Side-chain changes in a minibinder against Flavobacterium Gp37

The target was the Gp37 protein of Flavobacterium, possibly a single domain of it. Its modelled binding site was made up largely of loops and strands, with a small contribution from a helix, and included acidic, aromatic and proline residues.

Target sequence: MKQSIEEQILEKTINHLTHHTTAQYIDEDWGQLSDYGQNPPVKWFCILIDISAANYSDIGRDRKECPANRQQGTGIFTFTIADLKLTNSSAKAPALQKEKSRSIHAYKEMVHEALQGFAPTETTGGFVRTGMRKIKRDDGIQQYQITYTLGLNNV

Starting binder, 67 residues with two helices joined by a loop: DVSEFELEAEFRSAFHQRMFEVFQIARRVFRARFRKSGPTSEADRREFRKQFRKFIRRLFRAFRKQQ

Predicted structure:
């Protein structure tokens, strides 16, 4: 049975991020941060991957492939990076806060260093960052969405 | 000498850990049932999330009753 290109990209990208970041949970986006209220089923800091869109154009036929009409395209991938903010406005518990926290901006940079130019499969180009957006929340979770494009060849 | 803050944090951590474990198990079961169909469709993910949200609310109520 042949794995889809999306499954291949997800598997390789998750594996790559696992080996090149300190993220505690890396997965496809199943709504973990939006659908479960105050109890997201994640570990912190986390990376969630969404295959957001793709466009395609035809490049010709190859009778050895299924389907025989081959295409090239560009996939749009959204990487959500989230961490639970620990706020300490009191000197009474400084050690607990200091030992556990890196800035989410450090995590964003770590992820970008791992992703930019990374080619998940032999039929893809490398990821190229195209955008960043902060997602405002009122529950102590810091969340950013970083958008990448990925070239798709002979799919 | 456990503070109320530490005790509350411990309860939240235990529930969160259980919810995470249940989510991972449910996700693996869901994917195994649909592995041969290729990528999970948007409709399938929506139905999974709907069913899983109902299950998690029941689990949370049960966890609270055991307190």
């Amino acid at each position: 049975m042949k794995q889809s290109i999306e499954e291949q990209i997800l598997e390789k990208t998750i594996n790559h991020l696992t080996h090149h970041t300190t993220a505690q949970y890396i997965d496809e986006d199943w709504g973990q941060l939006s659908d479960y209220g105050q109890n997201p089923p994640v570990k912190w800091f986390c990376i969630l991957i969404d295959i957001s869109a793709a466009n395609y154009s035809d490049i010709g036929r190859d009778r050895k492939e299924c389907p025989a009409n081959r295409q090239q395209g560009t996939g749009i991938f959204t990487f959500t990076i989230a961490d639970l903010k620990l706020t300490n406005s009191s000197a009474k518990a400084p050690a607990l806060q200091k030992e556990k926290s890196r800035s989410i901006h450090a995590y964003k940079e770590m992820v970008h260093e791992a992703l930019q130019g990374f080619a998940p499969t032999e039929t893809t180009g490398g990821f190229v960052r195209t955008g960043m957006r902060k997602i405002k929340r009122d529950d102590g979770i810091q969340q950013y969405q970083i958008t990448y494009t990925l070239g798709l060849n002979n799919v | 000498d456990v503070s109320e803050f530490e005790l509350e944090a411990e309860f939240r951590s235990a529930f969160h850990q259980r919810m995470f474990e249940v989510f991972q198990i449910a996700r693996r079961v869901f994917r195994a049932r649909f592995r041969k169909s290729g990528p999970t469709s948007e409709a399938d993910r929506r139905e999974f999330r709907k069913q899983f949200r109902k299950f998690i609310r029941r689990l949370f109520r049960a966890f609270r009753k055991q307190q």

All structures were predicted, and every binding outcome was inferred from them without any measurement. Each mutant was made from the best design so far and compared with it.

1. R12N, in the first helix of the binder, ranked worse than the starting design. The change replaced a long, positively charged side chain with a short, neutral amide. Neither design could be placed reliably on the target, so no contacts were available to explain the result.

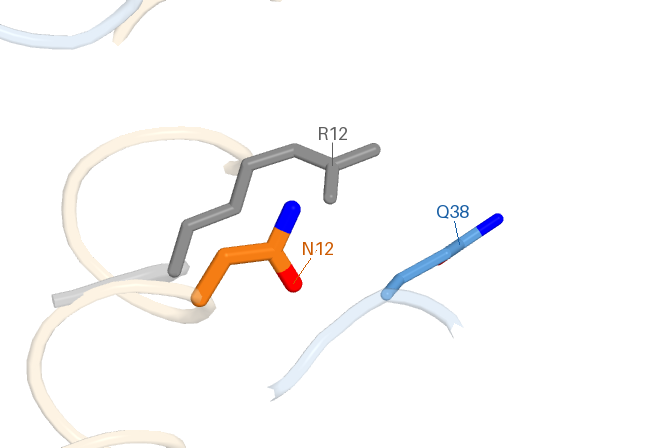
R12N shown with target Q38, with the old side chain in gray, the new one in orange and the target residue in blue. In every panel, a dashed line is a polar contact in that particular model; a bond that most other predictions lack is treated as absent in the text.

2. F23K was predicted to be harmful and was not kept. An aromatic ring in the first helix gave way to a flexible, charged lysine. The loss of hydrophobic surface may have mattered, but the binding mode was uncertain both before and after the change.

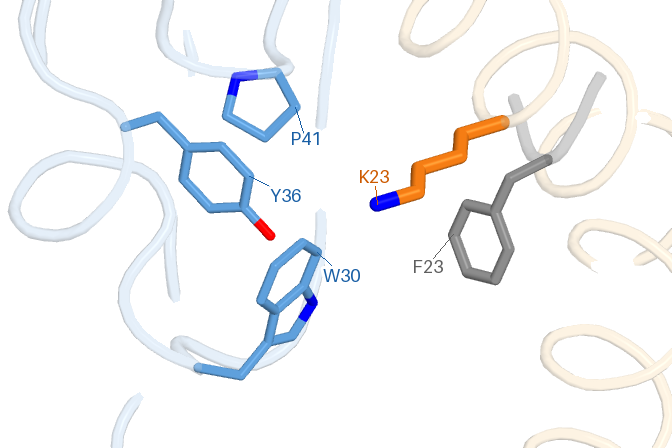
F23K with target W30, Y36 and P41, the old binder overlaid on the new pose.

3. For R49E, the predicted effect was negative. The change reversed a charge in the second helix, and the binder still had no well-defined position on the target. An added carboxylate could be unfavorable near an acidic site, although that inference rested on general chemistry alone.

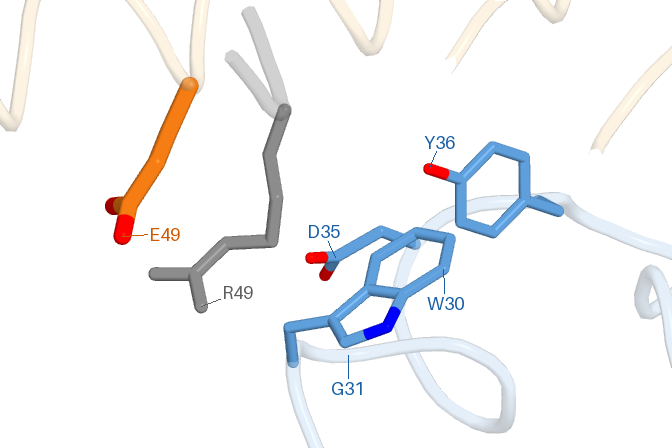
R49E with target W30, G31, D35 and Y36.

4. G38R, in the loop between the binder's helices, was expected to hurt binding. Glycine allows backbone conformations that are difficult for other residues, so arginine may have strained the turn. No dependable model of the complex was available to check this, and the starting design was retained.

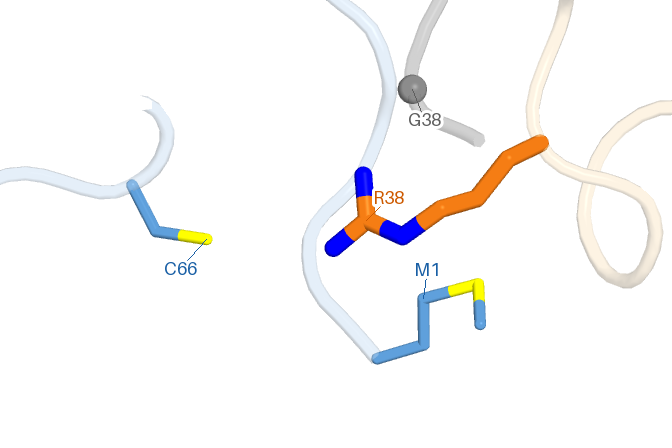
G38R with target M1 and C66, the old binder overlaid on the new pose.

5. F23Y/Q24F ranked worse than the starting design. The mutant added a hydroxyl to one ring in the first helix and replaced the neighboring amide with another ring. Its placement on the target was unresolved, and the effects of the two changes could not be separated.

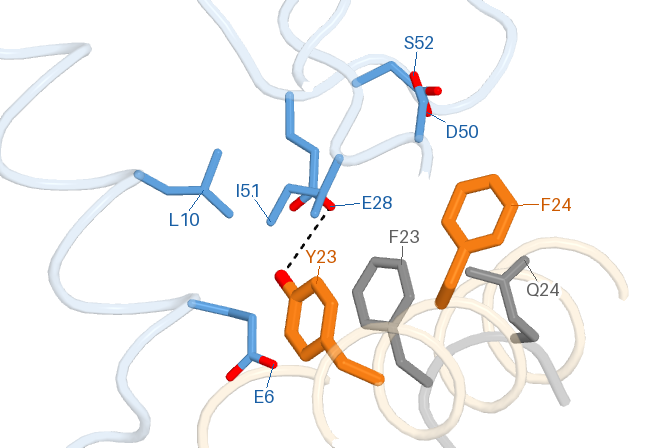
F23Y/Q24F with target E6, L10, E28, D50, I51 and S52, the old binder overlaid on the new pose.

6. With I56M, predicted affinity rose. The binder now took up a well-defined position, in which M56 of the second helix lay against target Y36. Methionine is unbranched and more flexible than isoleucine, which may have let it fit the tyrosine ring more closely, although the old side chain had no reliable contacts for comparison. This mutant became the best design so far.

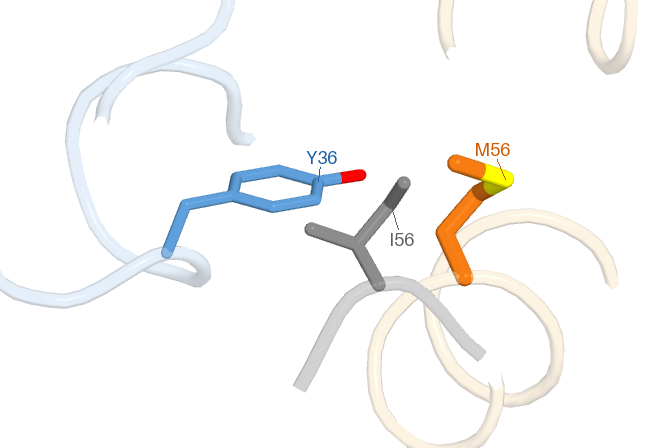
I56M with target Y36, the old binder overlaid on the new pose.

7. M19F/P39Y was predicted to be helpful, and both changes were carried forward. In the first helix, M19 had only grazed target P41, whereas F19 packed against both Y36 and P41 of the target. Binder position 39, in the loop, made no consistent target contact as either proline or tyrosine. A phenyl ring is well suited to tyrosine and proline surfaces, making F19 a plausible source of the gain, but an effect of P39Y on the binder's loop could not be excluded.

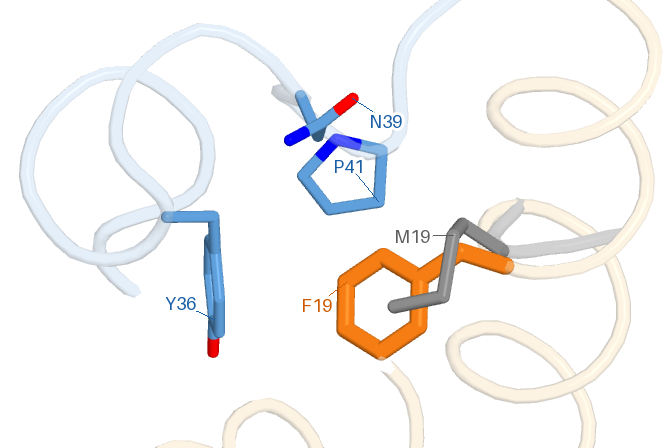
M19F with target Y36, N39 and P41.

8. Predicted affinity fell sharply with F20V/R27W, and the mutant was discarded. Both positions lay in the first helix, where F20 had rested against target Y25, P41, V42 and K43, and R27 had formed a salt bridge with target D27 while contacting target W30. After the changes, the complex could no longer be modelled with confidence. Valine may have been too small to cover the patch under F20, or the rigid tryptophan may have fitted poorly in place of arginine. Either change, or both, could have been responsible.

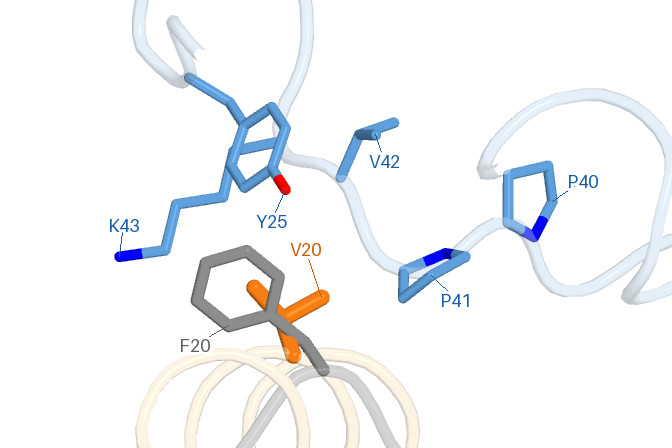
F20V with target Y25, P40, P41, V42 and K43.

9. E10Q/R45V had a negative predicted effect and was not kept. Binder position 10, in the first helix, had no persistent target contact in either form. R45, in the second helix, had formed salt bridges with target E7 and E28, and valine offered nothing in their place. Their loss was the likelier cause of the decline, which occurred despite new packing between binder R49 and target E28, but R45V was not tested alone.

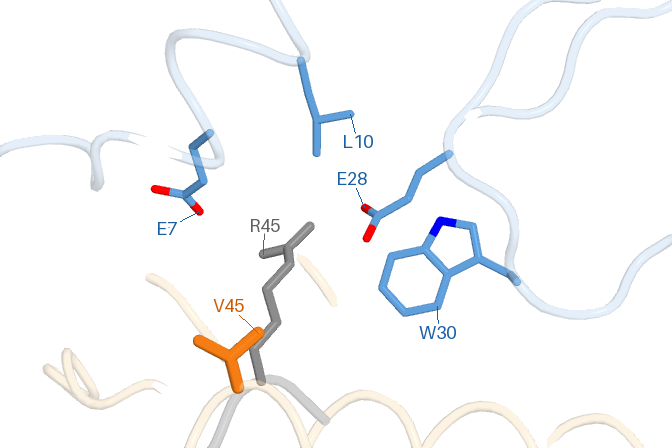
R45V with target E7, L10, E28 and W30.

10. E6Q, near the start of the binder's first helix, was predicted to be harmless but brought no gain. The glutamate had touched target K92, while the glutamine made no lasting contact, and binder R49 also lost a hydrogen bond to the backbone of target D29. These interactions appeared to contribute little in this setting. The binder kept E6.

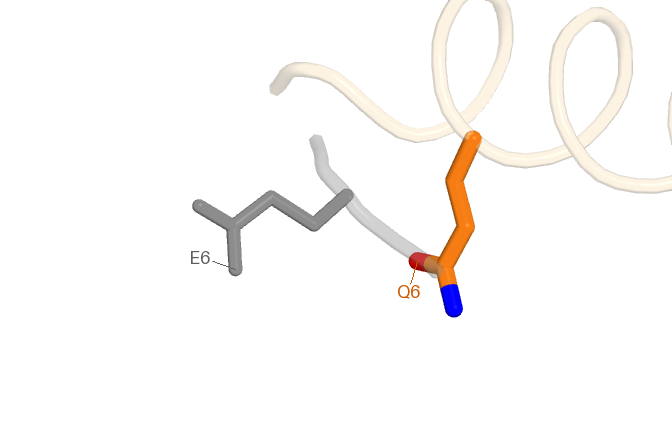
E6Q with the old binder overlaid on the new pose and no target residue near enough to be drawn.

11. E42L ranked better and became the best design so far. In the second helix, E42 had held its negative charge close to that of target E6. Leucine removed this pairing and packed against target I51 and A53, while binder R46 gained a hydrogen bond to the backbone of target S52. Relief of charge repulsion and closer contact with this target strand were both reasonable explanations.

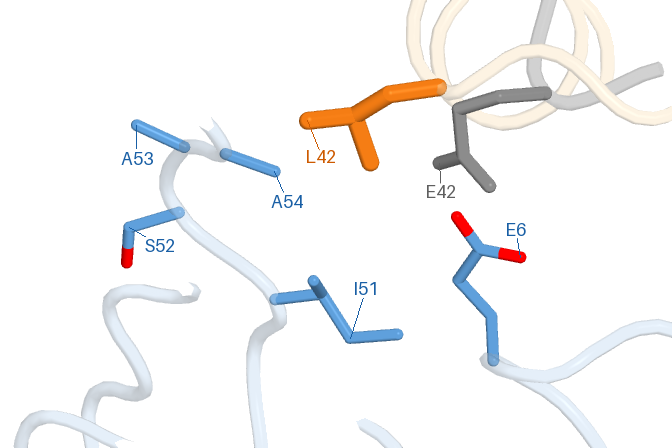
E42L with target E6, I51, S52, A53 and A54.

12. R31L/L42S left predicted affinity about the same and was not adopted. In the first helix, position 31 exchanged a salt bridge with target D27 for nonpolar contact with target W30. Binder position 42 gave up its packing against target I51 and A53 for a hydrogen bond to target E6, and binder F5 gained contact with target K92. The tolerance of serine suggested that removing the acid at position 42 had mattered more than adding leucine, although the paired changes could have offset each other.

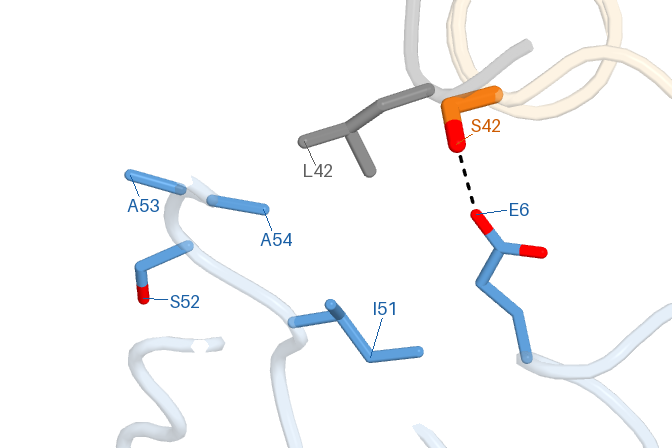
L42S with target E6, I51, S52, A53 and A54.

13. The predicted effect of F23Y alone was neutral, and F23 was retained. Tyrosine lay against target Q32, Y36 and P41 just as phenylalanine had, although binder R49 lost its salt bridge with target E28. The aromatic ring shared by the two residues apparently supplied the useful contact, with no net benefit from the hydroxyl.

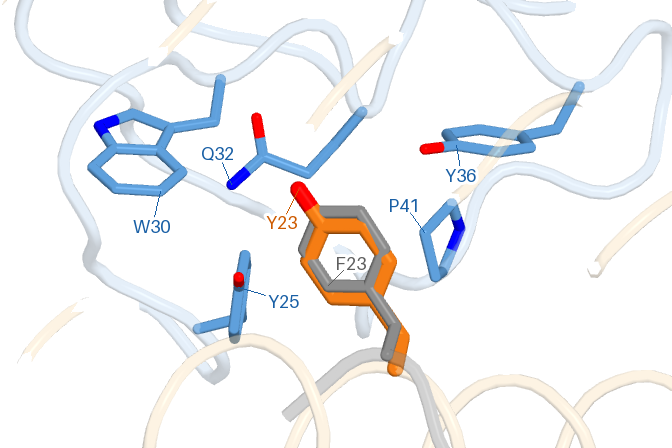
F23Y with target Y25, W30, Q32, Y36 and P41.

14. F23L/R49Q ranked far worse and was rejected. Binder F23 had contacted target Q32, Y36 and P41, while binder R49 had formed salt bridges with target E28 and D50 and leaned on target W30. With both the ring and the charge removed, the binder had no reliable placement. The earlier declines with F23K and R49E were consistent with a cost at either position, but did not show which dominated here.

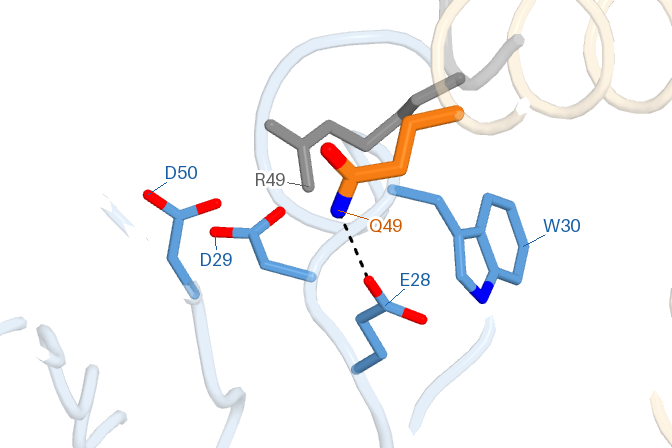
R49Q with target E28, D29, W30 and D50.

15. R27M/R49K was expected to help binding, and both changes were kept. M27 lacked the salt bridges that R27 had made with target D27 and E28, but packed against target D27 and W30. K49 preserved the salt bridges to target E28 and D50 and the contact with W30, and added packing against E28 and a hydrogen bond to the backbone of target D29. Binder R31 also came into contact with target W30. A charge was therefore dispensable at position 27 in this combination, and a closer fit around the tryptophan may have explained the gain, though neither change could be credited alone.

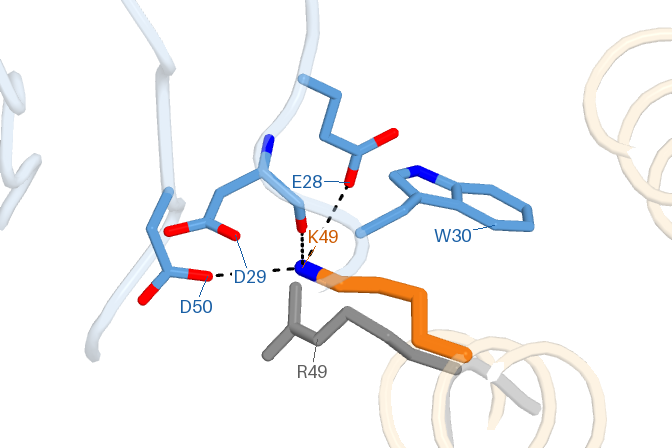
R49K with target E28, D29, W30 and D50.

16. F60Y, late in the second helix, ranked about level with the best design so far and was not kept. Tyrosine maintained the ring's contacts with target Y36 and N39 and added hydrogen bonds to N39 and the backbone of Y36. These bonds may only have repaid the cost of taking the hydroxyl out of water.

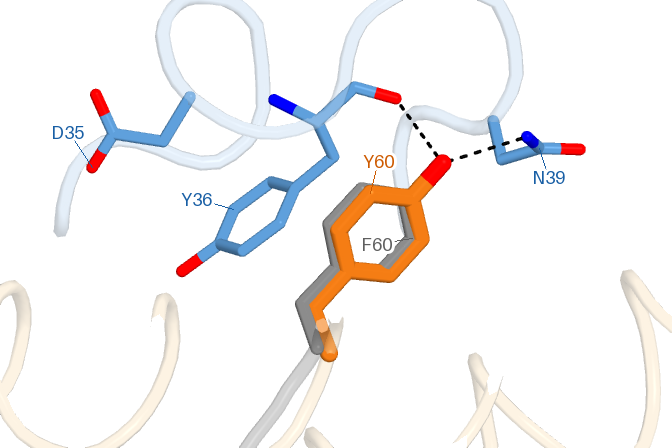
F60Y with target D35, Y36 and N39.

The best design overall was mutant 15, which carried M19F/R27M/P39Y/E42L/R49K/I56M. It ranked far better than the starting design, and its interface was predicted with confidence.

Final sequence: DVSEFELEAEFRSAFHQRFFEVFQIAMRVFRARFRKSGYTSLADRREFKKQFRKFMRRLFRAFRKQQ

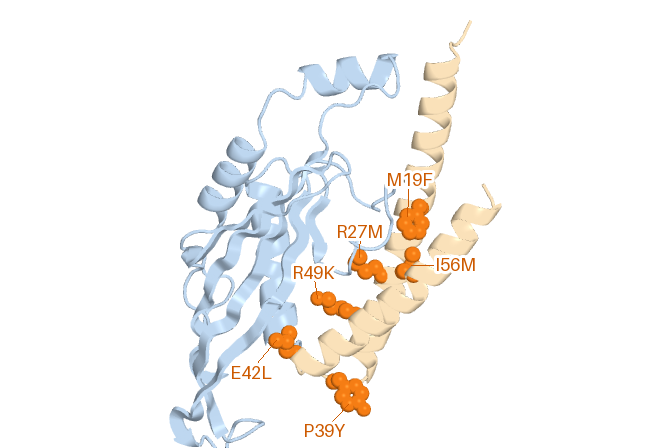
The final complex, with the target in pale blue, the binder in pale orange and the side chains that differ from the start as orange spheres.

Taken together, the predictions favored aromatic and flexible nonpolar side chains over the target's tyrosines, prolines and tryptophan. Binder F19, F20, F23, M56 and F60 covered the surface formed by target Y25, Y36, N39 and P41, with tyrosine tolerated at binder positions 23 and 60. Target W30 was surrounded by binder M27, F30 and F52 and the long side chains of R31, K49 and R53. Binder H16, Q24 and R46 supplied hydrogen bonds. Several of these positions were never varied, so their roles rested on modelled contacts alone.

Opposite the target's acids, the predictions favored positive charge, notably binder R45 facing target E7 and E28, and binder K49 facing target E28 and D50. Binder R31, R35, R53 and R57 added further salt bridges, while position 42 was better left uncharged, as leucine or possibly serine. The predictions argued against an acid at binder position 42 or 49 and against lysine at 23. With less certainty, because the changes came in pairs, they also argued against shrinking the rings at 20 and 23, placing tryptophan at 27, or removing the positive charge at 45 or 49.